A histidine, flanked in sequence by arginines and a lysine, sat in the middle of the binding site on the HRDC domain of Ribonuclease D from Desulfotalea psychrophila. Facing it was a helical minibinder of 72 residues. Every structure described here, like the effect of every mutation, was predicted by computation rather than measured.

Target sequence: DRKSIGVAQEIATWREQKARELNRPRGHVIKDDILLEIAAIRPTRPEELANTAISTKAAERYGNDICQATARALNKKEVD

Starting binder: MKKLSAKQRKYLRKIRNETSALIEEIYDLEEAAGSTPETQEEAMKQIRAIVEKIASLLPPQMAEEFIDYQMN

Predicted complex (target, then binder):
Amino acid sequence: DRKSIGVAQEIATWREQKARELNRPRGHVIKDDILLEIAAIRPTRPEELANTAISTKAAERYGNDICQATARALNKKEVD
Amino acid sequence: MKKLSAKQRKYLRKIRNETSALIEEIYDLEEAAGSTPETQEEAMKQIRAIVEKIASLLPPQMAEEFIDYQMN
Repeated sequence: DRKSIGVAQEIATWREQKARELNRPRGHVIKDDILLEIAAIRPTRPEELANTAISTKAAERYGNDICQATARALNKKEVD
Repeated sequence: MKKLSAKQRKYLRKIRNETSALIEEIYDLEEAAGSTPETQEEAMKQIRAIVEKIASLLPPQMAEEFIDYQMN
């Protein structure tokens, strides 16, 4: 579905930037399978991440960033 | 390619999750101790060694997949 793909792309872009900031492999920020699971729910609030396999620590650390990436993807859809 | 059984997939998932949690703890400890380029490099070295050690205990068809999952 197109909205979930756009959300996945924005989260993946954020993940690449975060991985470079932390000097870590991108999978140590968020694993690919978990990233796709998150994109499918298009979370707008951090608590929605509890519905995925993301760890509690990762959700606390990155939840706000993930929701901001989701919002960016949905805003691009509206502009188009 | 050999298909993993339901038992193997469940075991692989459990080991992956527990290993990922350990990796998170290693990074947390490195950050709390005062992260430097040297401690970051050492943390990655130790993470790789742990992942490879665990992989050595897995059936061969699972080991390569596990390393790829944990180190990418």

That histidine, target H28, lay against binder residues I23, Y27 and M44. Nearby, acidic side chains on the binder's first helix paired with target R24, K57 and R61, while the end of its third helix and its tail ran along target G27, H28, K31 and D33. Each mutant was made from the best design so far and compared with it.

The first mutation, I23T, replaced a first-helix isoleucine that rested against target H28. Predicted affinity decreased, and the mutant could not be placed reliably on the target. Threonine is smaller and more polar, so it probably gave the histidine ring a poorer surface to lie on.

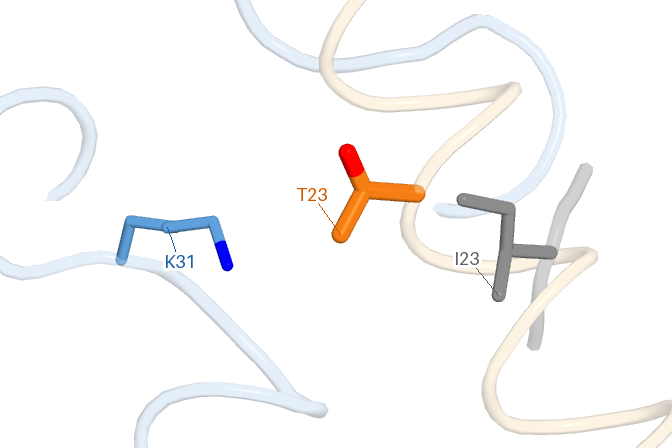
I23T near target K31, with the old binder laid onto the new pose, the old side chain in gray, the new one in orange and the target in blue. Throughout, dashed lines are the polar contacts of just the one model drawn; the discussion ignores those that don't recur across predictions.

E25D shortened a first-helix glutamate that formed a salt bridge with target K57. Predicted binding was essentially unchanged, and E25 stayed. Keeping the negative charge may have been enough, although the modelled complex was too uncertain to show whether the bridge survived.

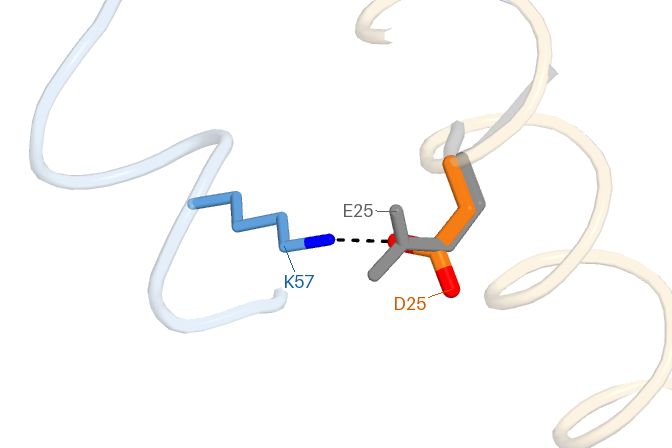
E25D, shown with target K57.

In the second helix, M44 lay against target P25 and H28, and M44L exchanged it for leucine. This mutant was predicted to bind more weakly, with no dependable binding geometry. Leucine is also hydrophobic, but its shorter, branched side chain may not have reached the same surface.

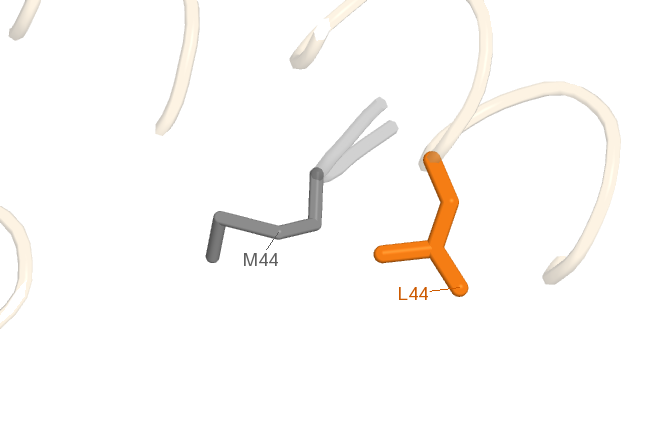
M44L, with the old binder superimposed on the new pose.

Q40T, a turn earlier in that helix, changed a glutamine that only grazed target N23. The mutation was computed to be unfavorable and left the binder's placement in doubt. So faint a contact explains little, though threonine's shorter reach and lower helix propensity could both have contributed.

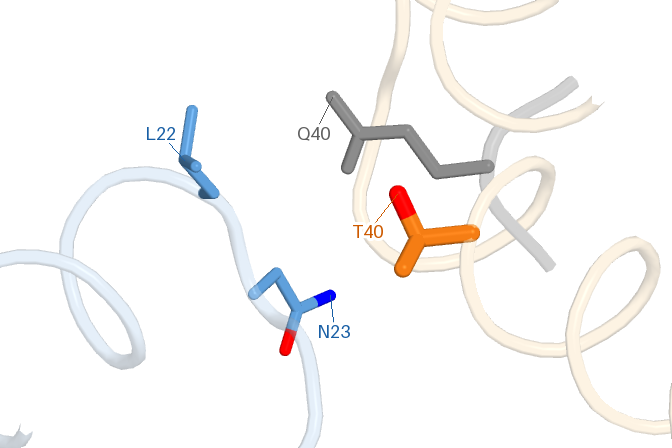
Q40T beside target L22 and N23.

Y69K put a lysine in the third helix, where the tyrosine had leaned on target K31 and D33, hydrogen bonding to D33 and making a backbone hydrogen bond with K31. Predicted binding was reduced, and no trustworthy arrangement emerged. Lysine might have paired with D33, but it also brought a positive charge toward K31, which may have been the greater influence.

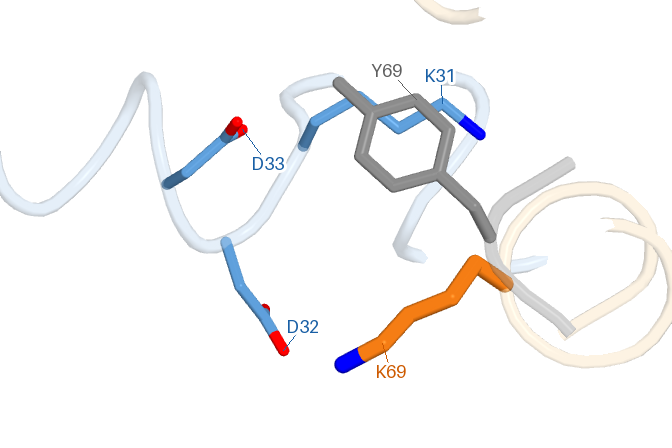
Y69K with target K31, D32 and D33.

Y69L replaced the same tyrosine, next to target K31 and D33, with leucine. Predicted affinity stayed about level, so Y69 was retained. The new contacts could not be read with confidence, but the comparison with lysine suggests that uncharged bulk mattered more here than the tyrosine hydroxyl.

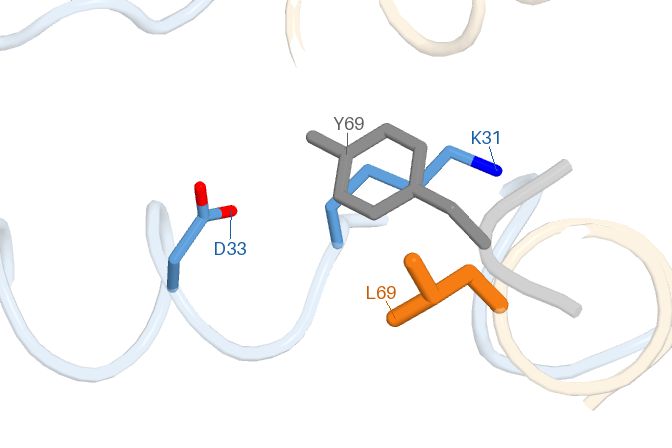
Y69L with target K31 and D33.

E65H altered a third-helix glutamate that had no lasting contact with the target. It was predicted to boost binding, and this mutant became the best design so far. The histidine made no steady contact either, so the interface does not explain the gain; an effect on the binder's own charge or conformation is possible.

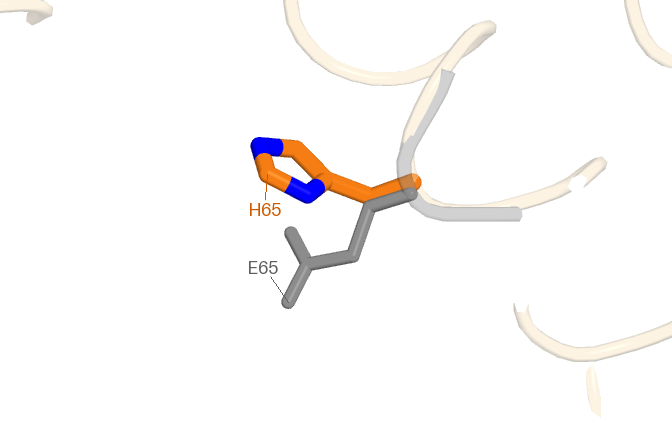
E65H, with no target residue near enough to draw.

With H65 in place, N72Q lengthened the binder's last residue, whose backbone hydrogen bonded to the backbone of target G27. Predicted affinity decreased sharply, and the complex no longer had a well-defined geometry. A backbone bond does not use the side chain directly, but asparagine may have favored the local conformation that allowed it.

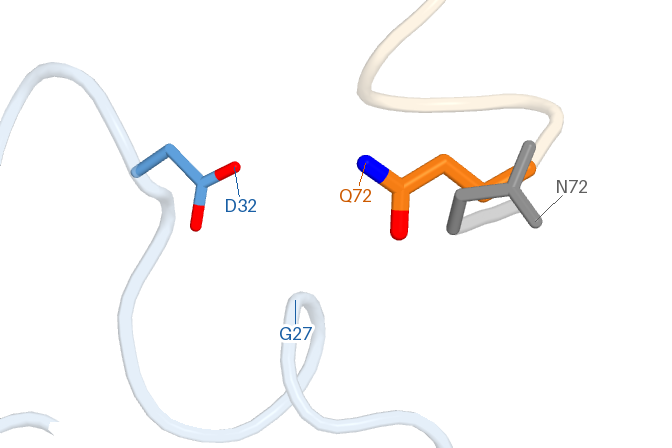
N72Q near target G27 and D32.

S35G removed the side chain of a serine in the loop after the first helix, which had no regular partner on the target. The mutation was predicted to diminish binding. Glycine found no partner either, but salt bridges shifted: binder E25 gained one with target K57, and target R61 switched from binder E31 to D28. A looser loop may have let the first helix settle less favorably.

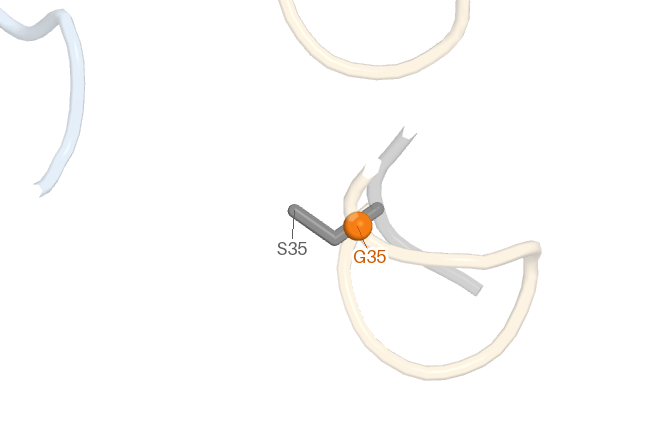
S35G in the binder's loop, with no target residue in view.

Y27D placed an aspartate in the first helix, where the tyrosine had packed against target R24 and H28 and hydrogen bonded to H28. The mutant was predicted to bind far more weakly, and its position on the target was unresolved. An acid beside an arginine can look attractive, but it apparently could not make up for the ring's broad surface.

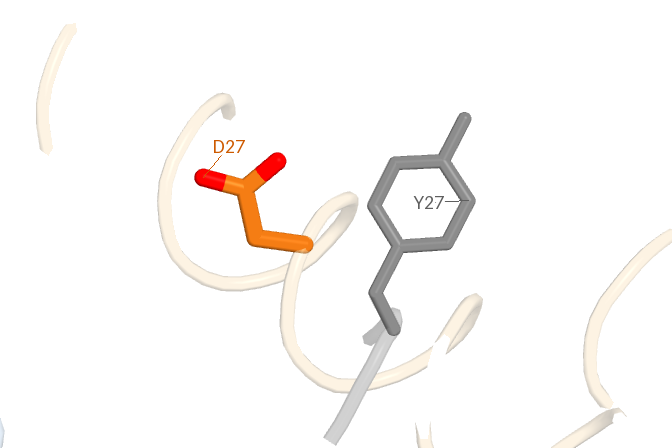
Y27D, with the old binder overlaid on the new pose.

Y27W swapped that tyrosine, with its contacts to target R24 and H28, for tryptophan. Predicted binding was improved, and W27 was carried forward alongside H65. Tryptophan kept both packing partners and the hydrogen bond to H28, while binder M44 lost its contact with H28. The larger ring probably covered the flat arginine and histidine groups more fully, while still offering a hydrogen bond donor.

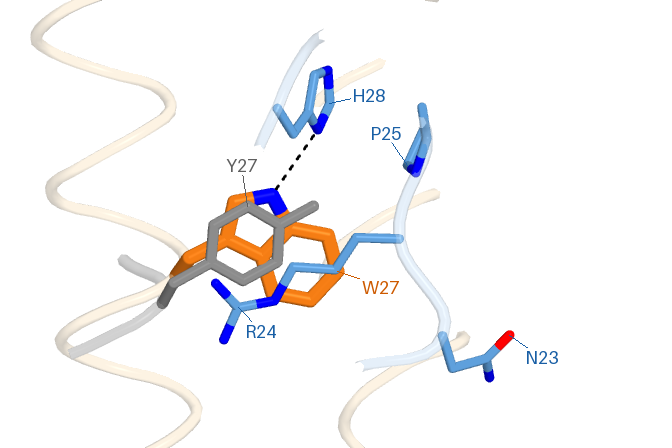
Y27W among target N23, R24, P25 and H28.

Next door, D28R reversed the charge of a binder aspartate that lay against target K57 and formed a salt bridge with it. Predicted affinity increased, and R28 joined the best design so far. The arginine still packed against K57 despite their like charges, and binder Q70 gained a backbone hydrogen bond to target K31. Packing by the long side chain, or a small shift of the whole binder, may have outweighed the repulsion.

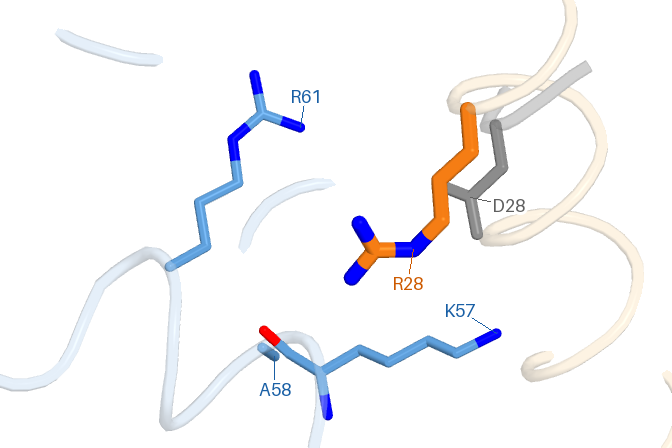
D28R with target K57, A58 and R61.

N72Y put a tyrosine at the binder's terminus, where the asparagine's backbone bonded to that of target G27. Predicted binding was probably reduced, and N72 was kept. The G27 bond persisted, but binder R28 stopped packing against target K57, and Q70 lost its bond to target K31. As with glutamine, a larger residue may have changed how the tail sat.

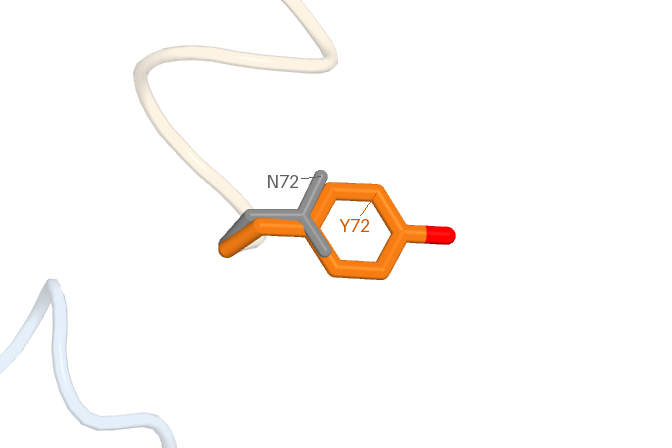
N72Y, with no target residue close enough to appear.

M44F introduced phenylalanine for the second-helix methionine, which by then touched only target P25. The mutation was computed to be roughly neutral and was not adopted. The ring also rested on P25, while binder Q40 lost its packing against target N23 and Q70 its bond to target K31. Phenylalanine may have supplied the reach that leucine lacked, although the two were tried in different backgrounds.

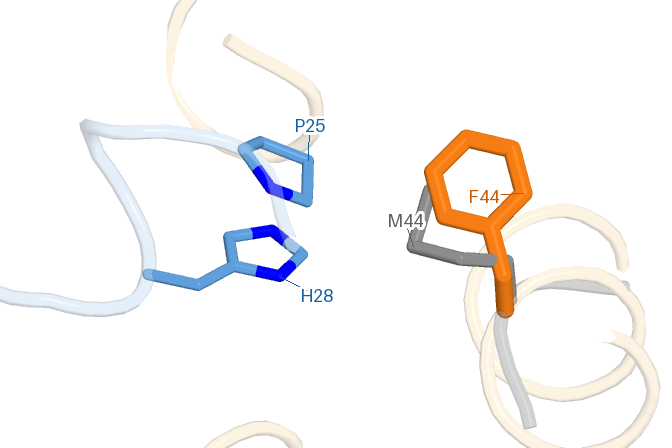
M44F next to target P25 and H28.

I23H set a histidine in place of the isoleucine that supported target H28. Predicted binding was greatly reduced. The new side chain still touched H28, but binder W27 no longer packed against that residue, and the bond from Q70 to target K31 disappeared. Together with I23T, this suggests that polar side chains suited the position poorly, with histidine perhaps also disturbing the neighboring tryptophan.

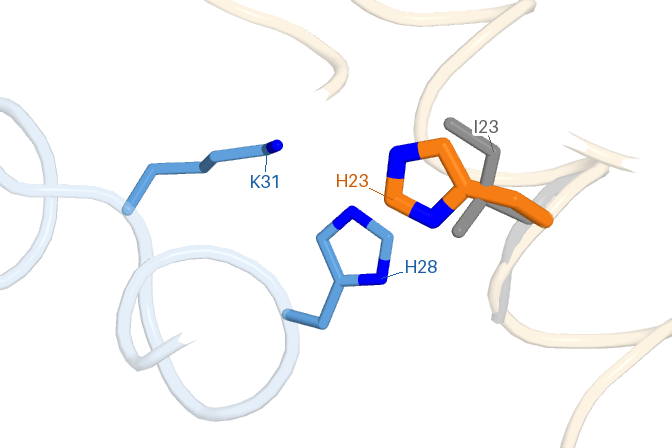
I23H with target H28 and K31.

Q70M changed the third-helix glutamine that made backbone hydrogen bonds with target H28 and K31. The result was computed to be unfavorable. Methionine preserved those bonds, but binder E25 lost its salt bridge with target K57, and W27 its packing against H28. The local contacts do not account for the outcome, which may reflect a shift in the binder's seating.

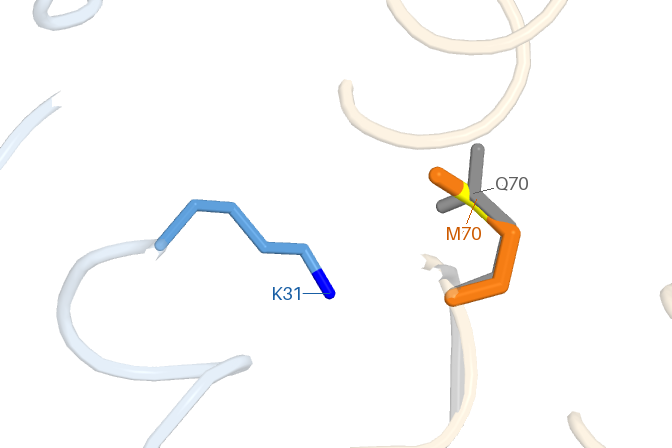
Q70M beside target K31.

E24T replaced a first-helix glutamate that hydrogen bonded to target S55. Predicted affinity decreased steeply. Threonine made no persistent contact, and the losses spread: binder W27 stopped packing against target H28, Y69 stopped packing against target D33, and Q70 lost its bond to target K31. Threonine was probably too short to reach S55, a contact that may have helped orient the binder.

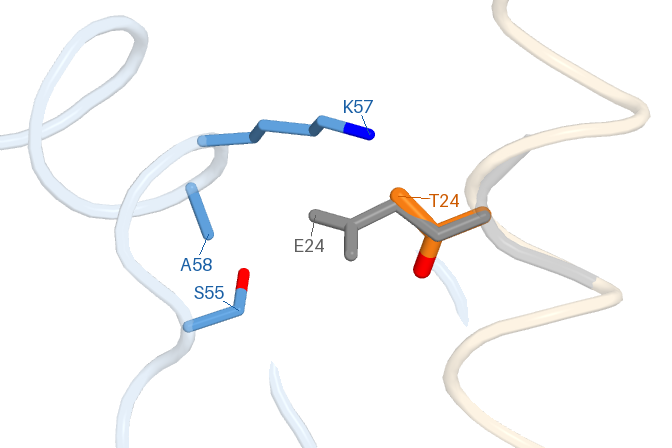
E24T with target S55, K57 and A58.

The best design overall combined E65H, Y27W and D28R. It was predicted to bind far more tightly than the starting design, with moderate confidence in the modelled interface.

Final binder: MKKLSAKQRKYLRKIRNETSALIEEIWRLEEAAGSTPETQEEAMKQIRAIVEKIASLLPPQMAEHFIDYQMN

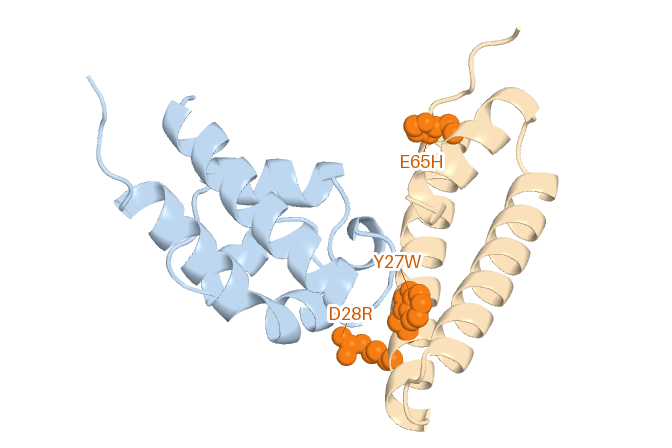
The final complex, with the target in pale blue, the binder in pale orange and the side chains of Y27W, D28R and E65H as orange spheres.

Above all, the predictions favored a binder that enclosed target H28. That meant a large aromatic at position 27, with tryptophan preferred to tyrosine, spanning target R24 and H28, and a nonpolar isoleucine at 23. Binder I47 also lay against H28 in the final model, while methionine or phenylalanine at 44 covered target P25.

Around this center, the predictions favored glutamate at 24 to reach target S55, and glutamine at 40 beside target N23. Binder E25 paired with target K57, E30 with R24, and E31 with R24 and R61, though E30 and E31 were never mutated. Charge matching alone was an incomplete guide, since arginine at 28 was preferred to aspartate even beside K57. Toward the binder's end, the favored residues were histidine at 65, for reasons the contacts did not reveal, a bulky uncharged residue at 69, and Q70 and N72, which made backbone hydrogen bonds along target G27, H28 and K31. The changes to avoid, by these predictions, were polar residues at 23, aspartate at 27, threonine at 24 or 40, glycine at 35, leucine at 44, lysine at 69, methionine at 70 and larger side chains at 72.